# Fitting an antibody to an acidic site on LMHCC_1068

How can a binder cover greasy side chains that lie among carboxylates, which are costly to strip of water? A helical surface and neighbouring loop pose this problem on the target, UPF0473 protein LMHCC_1068 from Listeria monocytogenes serotype 4a.

Target: MAEEHNHNHEEENIIWITNEEGKEEAYEILFDFDSKDFDKSYVLYFPAGKGEDEEIEILASSYIQDEEGKQGQLKPVETDEEWDMIEEILATFLADEDEE

Starting antibody Fv: VH: QVQLVQSGAEVKKPGASVKVSCKGSGYNFTASRMHWVRQAPGQRLEWIGEIRILRNKTYYNQKFKGRVTLTVDISASTAYMELSSLRSEDTAVYYCARAQLLEGGLWAMDVWGQGTLVTVSS VL: DVVMTQSPLSLPVTPGEPASISCRSSQSLDDSDDNSYLNWYLQKPGQSPQLLIYGGSNRFSGVPDRFSGSGSGTDFTLKISRVEAEDVGVYYCMQSLRGSSTFGQGTKVEIK

All structures, and all verdicts on binding, are computed rather than measured. Numbering is sequential along each chain; binder residues are marked VH or VL, and the others are the target's. Each variant is built from, and compared with, the incumbent, the best design so far.

## VH glycine 104 to methionine

Is this variant predicted to be a stronger or weaker binder than the starting design?

Result: Stronger, and it becomes the incumbent. In CDR-H3, glycine has no lasting contact, whereas methionine rests against Glu88, and the VH Gly105 backbone gains a hydrogen bond to that glutamate. The added side chain may steady the loop against the helix.

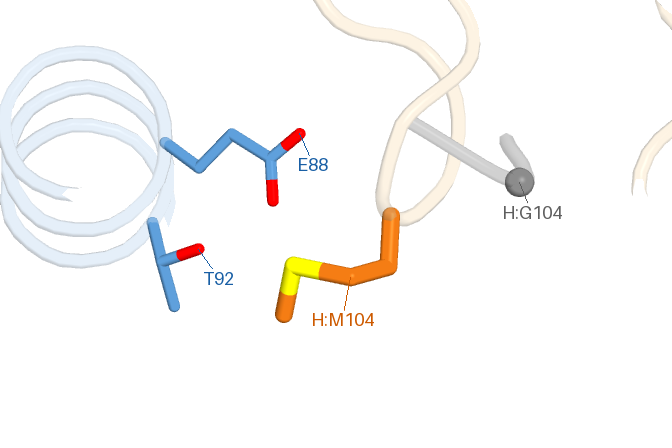
VH glycine 104 to methionine near Glu88 and Thr92, with the old residue gray, the new orange and the target's blue. In every panel, a dashed line is a polar contact in that particular model; the description keeps to bonds found in a majority of the models.

## VH asparagine 28 to tryptophan and arginine 55 to lysine

Does this variant gain or lose predicted affinity?

Result: Neither; it is about level, and the incumbent stays. In CDR-H1, VH Trp28 keeps the Leu94 contact and adds a hydrogen bond to Asp98. In CDR-H2, VH Lys55 still touches Trp83 but forms its salt bridge with Asp84 instead of Asp80. Retaining positive charge may cushion the change.

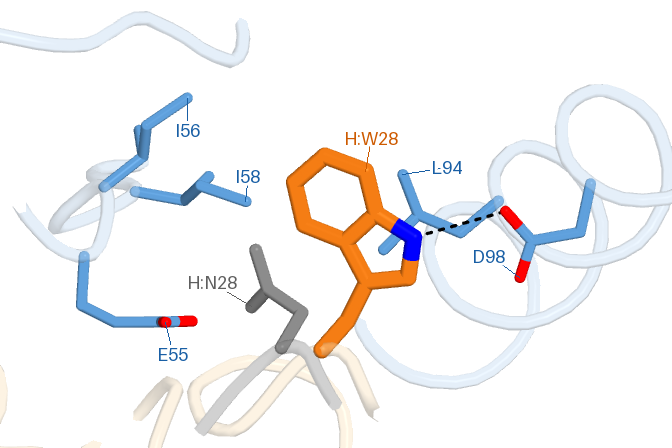
VH asparagine 28 to tryptophan, with Leu94 and Asp98.

## VH threonine 30 to methionine, arginine 55 to methionine, glycine 105 to phenylalanine and tryptophan 107 to arginine

Which prediction fits: stronger binder, weaker binder or no change?

Result: A far weaker binder, with no reliable placement on the target. The replaced residues supply hydrogen bonds to Ile56 and Glu88, the Asp80 salt bridge and packing against Glu87. Disturbing them together may be too much, but none can be blamed individually.

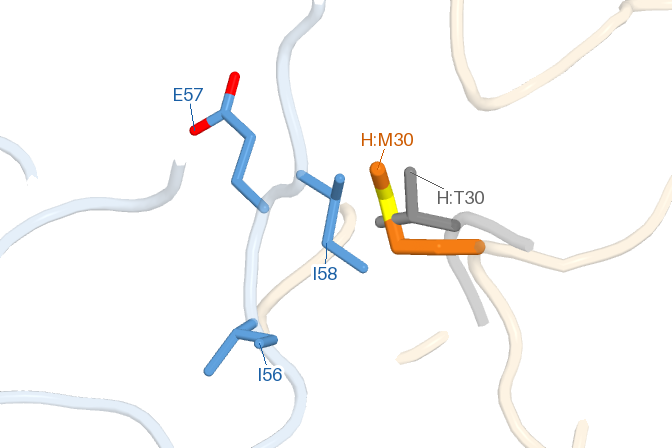
VH threonine 30 to methionine, with Ile56, Glu57 and Ile58.

## VH arginine 33 to isoleucine, methionine 104 to glycine and glycine 105 to asparagine; VL aspartate 31 to arginine

Do these substitutions improve modelled binding?

Result: No, it is much worse, and the binder's position becomes uncertain. The substitutions remove the VH Arg33 salt bridge to Glu87 and replace two residues touching Glu88, while VL Asp31 has no regular contact to lose. Their effects cannot be separated.

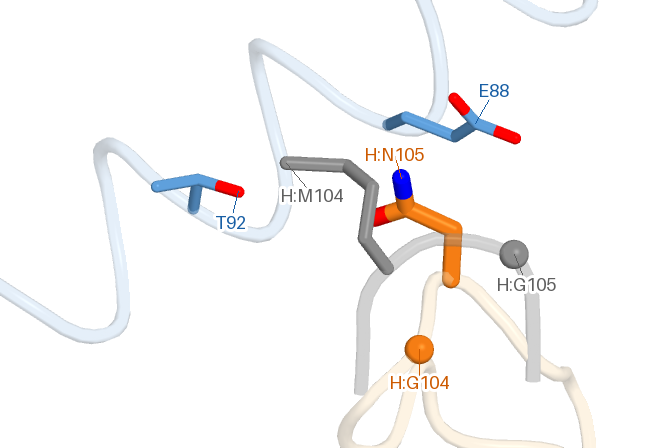
VH methionine 104 to glycine and glycine 105 to asparagine, with Glu88 and Thr92.

## VH arginine 55 to valine

Is computed binding preserved, improved or reduced?

Result: Reduced. Valine still meets Trp83 but cannot pair with Asp80. The salt bridge from VH Arg52 to Asp84 also disappears, and contacts with the target's loop shift. Hydrophobic contact alone seems a poor replacement for a long cation here.

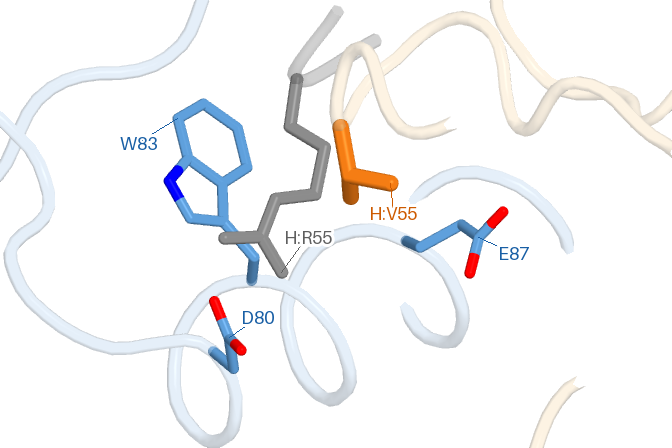
VH arginine 55 to valine, with Asp80, Trp83 and Glu87.

## VH arginine 55 to methionine and leucine 101 to lysine

Is this variant predicted to bind more strongly?

Result: No, it appears far weaker, and no dependable complex emerges. Methionine lacks the charge that pairs with Asp80, while lysine puts a charge where VH Leu101 lies against Glu88 and Ala91. Either or both could be responsible.

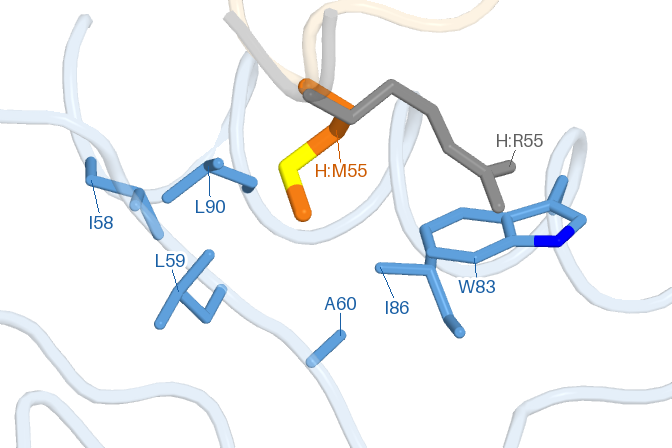
VH arginine 55 to methionine, with the old binder overlaid on the new pose near Ile58, Trp83 and Leu90.

## VH asparagine 28 to leucine, threonine 30 to aspartate and leucine 54 to isoleucine

Is this variant expected to be stronger or weaker than the incumbent?

Result: Weaker. VH Leu28 gains contact with Ile58, and VH Asp30 hydrogen-bonds to the backbone of Ile58 instead of Ile56, but VH Ile54 loses Leu90. That lost packing, or added negative charge near an acidic surface, may outweigh the gains.

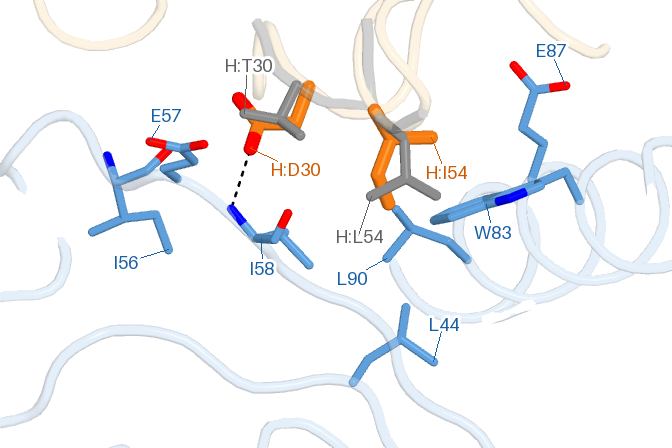
VH leucine 54 to isoleucine and threonine 30 to aspartate, with Ile58, Trp83 and Leu90.

## VH threonine 30 to proline

Does predicted affinity rise or fall?

Result: It falls. Threonine hydrogen-bonds to the Ile56 backbone and touches Ile58; proline, which cannot donate a hydrogen bond, meets Glu55 instead. VH Met104 and VH Gly105 also leave Glu88, suggesting that the disturbance spreads beyond CDR-H1.

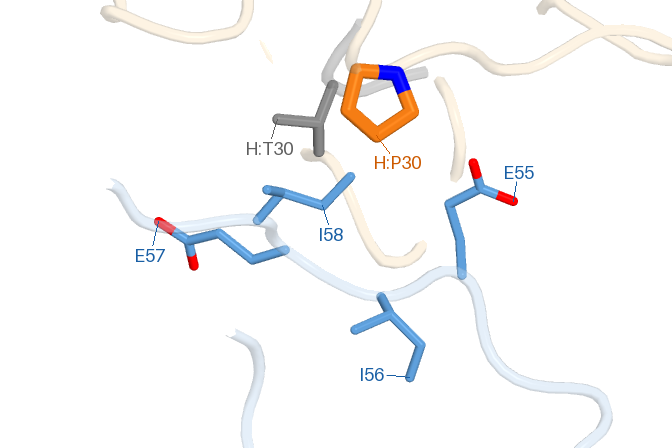
VH threonine 30 to proline, with Glu55, Ile56 and Ile58.

## VH leucine 54 to tyrosine

Where does the prediction put this variant: stronger, weaker or unchanged?

Result: Essentially unchanged, so leucine stays. Tyrosine keeps the contacts with Ile58, Trp83, Glu87 and Leu90, adding Ile86 and a hydrogen bond to the Ile58 backbone. However, VH Thr30 lets go of Ile56 and Ile58, perhaps cancelling the benefit.

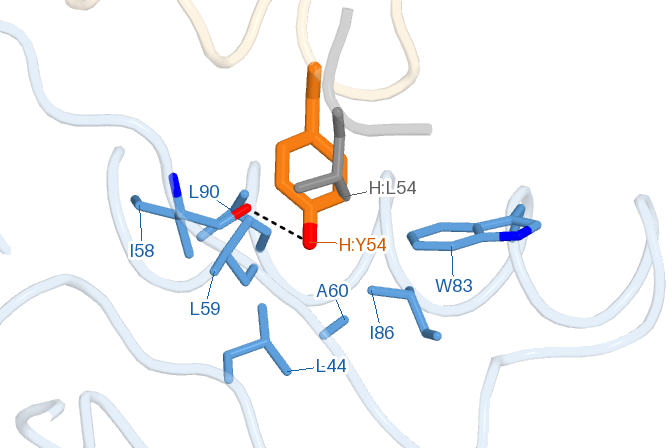
VH leucine 54 to tyrosine, with Ile58, Trp83, Ile86 and Leu90.

## VH threonine 30 to glutamine; VL glycine 99 to tyrosine

Does this pair make computed binding better?

Result: Yes, it goes up, and both substitutions carry forward. VH Gln30 lies along Glu57 and Ile58, moving the hydrogen bond from the Ile56 backbone to that of Ile58. In CDR-L3, VL Tyr99 reaches Asp80 and hydrogen-bonds to Asp84, where glycine has no stable contact. Longer reach may help at either position.

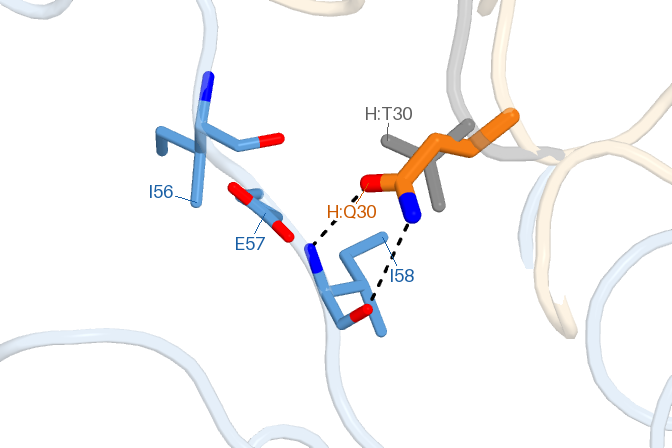
VH threonine 30 to glutamine, with Ile56, Glu57 and Ile58.

## VH isoleucine 53 to proline and glycine 105 to lysine; VL arginine 98 to proline

Is modelled binding preserved, improved or reduced?

Result: Improved, giving a new incumbent. Neither proline position engages the target before or after, and VH Lys105 only grazes Glu88, to which glycine's backbone forms a hydrogen bond. The contacts do not explain the gain; loop stiffening or charge attraction might.

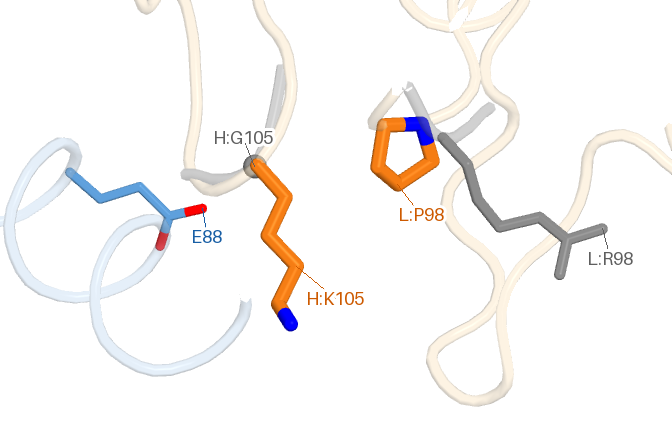
VH glycine 105 to lysine and VL arginine 98 to proline, with Glu88.

## VH alanine 31 to glycine, arginine 33 to isoleucine, glutamine 100 to lysine and methionine 104 to proline

Is stronger binding predicted for this variant?

Result: No, it appears comparable, and the incumbent stays. VH Ile33 gives up the Glu87 salt bridge and VH Pro104 only brushes Glu88, while VH positions 31 and 100 make little or no contact either way. New salt bridges from VH Arg55 to Asp84 and Glu87, and from VH Lys57 to Asp80, may compensate.

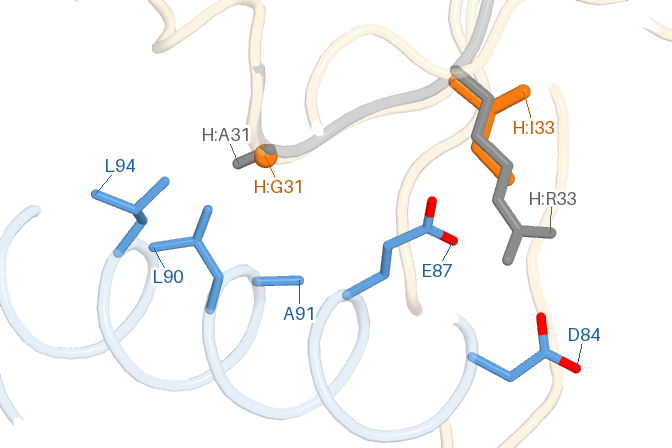
VH alanine 31 to glycine and arginine 33 to isoleucine, with Glu87, Ala91 and Leu94.

## VH glutamine 30 to isoleucine, leucine 54 to tyrosine and leucine 101 to tryptophan

Is this variant modelled as a stronger or weaker binder?

Result: Far weaker. VH Ile30 leaves the target's loop for Leu94, VH Tyr54 loses Glu87, and VH Trp101 loses Ala91. Since tyrosine alone is tolerated in an earlier incumbent, the other substitutions, or the combination, are likelier causes.

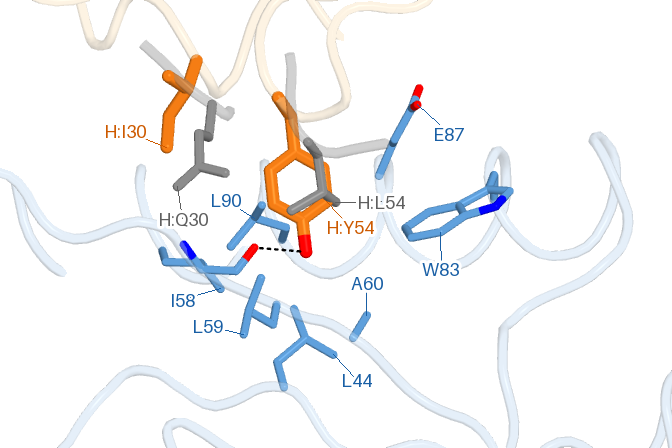
VH leucine 54 to tyrosine and glutamine 30 to isoleucine, with Ile58, Trp83 and Leu90.

## VH leucine 54 to phenylalanine and lysine 57 to serine; VL tyrosine 99 to lysine

Does this variant gain or lose computed affinity?

Result: It loses a great deal. VH Phe54 adds Ile86 to leucine's contacts, VH Ser57 drops a marginal Asp80 contact, and VL Lys99 trades tyrosine's packing and hydrogen bond for an Asp80 salt bridge. VH Arg52 also loses its bridges to Asp84 and Glu87, plausibly a costly side effect.

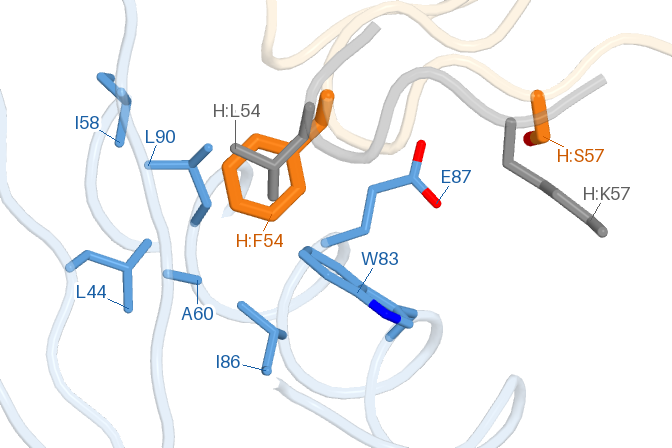
VH leucine 54 to phenylalanine and lysine 57 to serine, with Trp83, Ile86 and Glu87.

## VH asparagine 28 to threonine, arginine 33 to isoleucine and threonine 58 to alanine; VL aspartate 30 to valine

Stronger binder, weaker binder or no change: which is predicted?

Result: A stronger binder, which becomes the incumbent. VH Thr28 keeps the Leu94 contact, while VH Ala58 and VL Val30, like their predecessors, make no steady contact. VH Ile33 loses Glu87, but again VH Arg55 bridges to Asp84 and Glu87, and VH Lys57 to Asp80. The same rearrangement appears earlier without a gain, so it does not by itself explain this one.

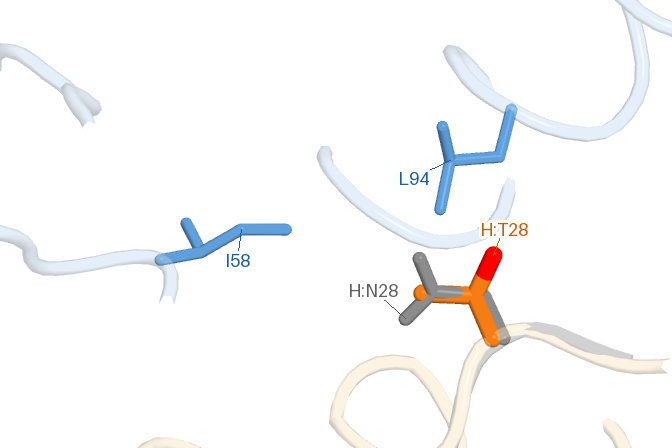
VH asparagine 28 to threonine, with Ile58 and Leu94.

## What the target wants

This last incumbent is the best design overall, predicted to bind far better than the start. It carries VH Thr28, Gln30, Ile33, Pro53, Ala58, Met104 and Lys105, and VL Val30, Pro98 and Tyr99.

Final design: VH: QVQLVQSGAEVKKPGASVKVSCKGSGYTFQASIMHWVRQAPGQRLEWIGEIRPLRNKAYYNQKFKGRVTLTVDISASTAYMELSSLRSEDTAVYYCARAQLLEMKLWAMDVWGQGTLVTVSS VL: DVVMTQSPLSLPVTPGEPASISCRSSQSLVDSDDNSYLNWYLQKPGQSPQLLIYGGSNRFSGVPDRFSGSGSGTDFTLKISRVEAEDVGVYYCMQSLPYSSTFGQGTKVEIK

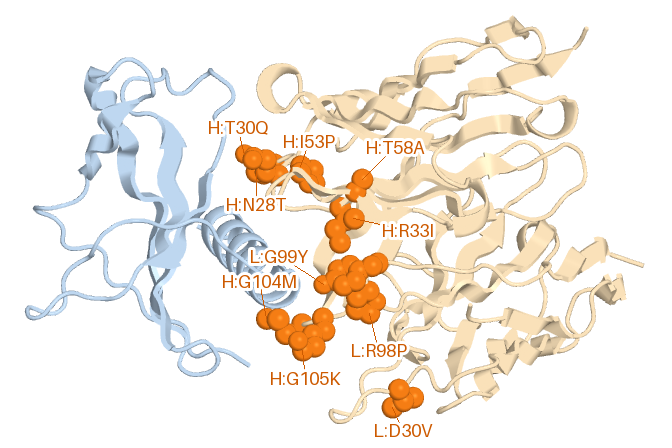
The final complex, with the target pale blue, the binder pale orange and side chains that differ from the start as orange spheres.

The predictions favor long cations facing the helix's acids: VH Arg52, Arg55 and Lys57 opposite the target's Asp80, Asp84 and Glu87, and VH Lys105, which now pairs with Glu88. They also favor nonpolar packing, with leucine or tyrosine at VH 54 among Ile58, Trp83 and Leu90, and VH Leu101, Met104 and Trp107 around the target's Glu88. Only the methionine's benefit is shown in isolation. Hydrogen-bonding side chains complete the site, with VH Gln30 meeting the Ile58 backbone and VL Tyr99 meeting Asp84.

The predictions disfavor an uncharged residue at VH 55 and proline at VH 30. Replacing VH Leu101 or VL Tyr99 also looks risky, although that evidence comes only from combined substitutions. Positive charge seems to need careful placement, since some variants that add it fare badly and VH Arg33 can be spared when other cations take over.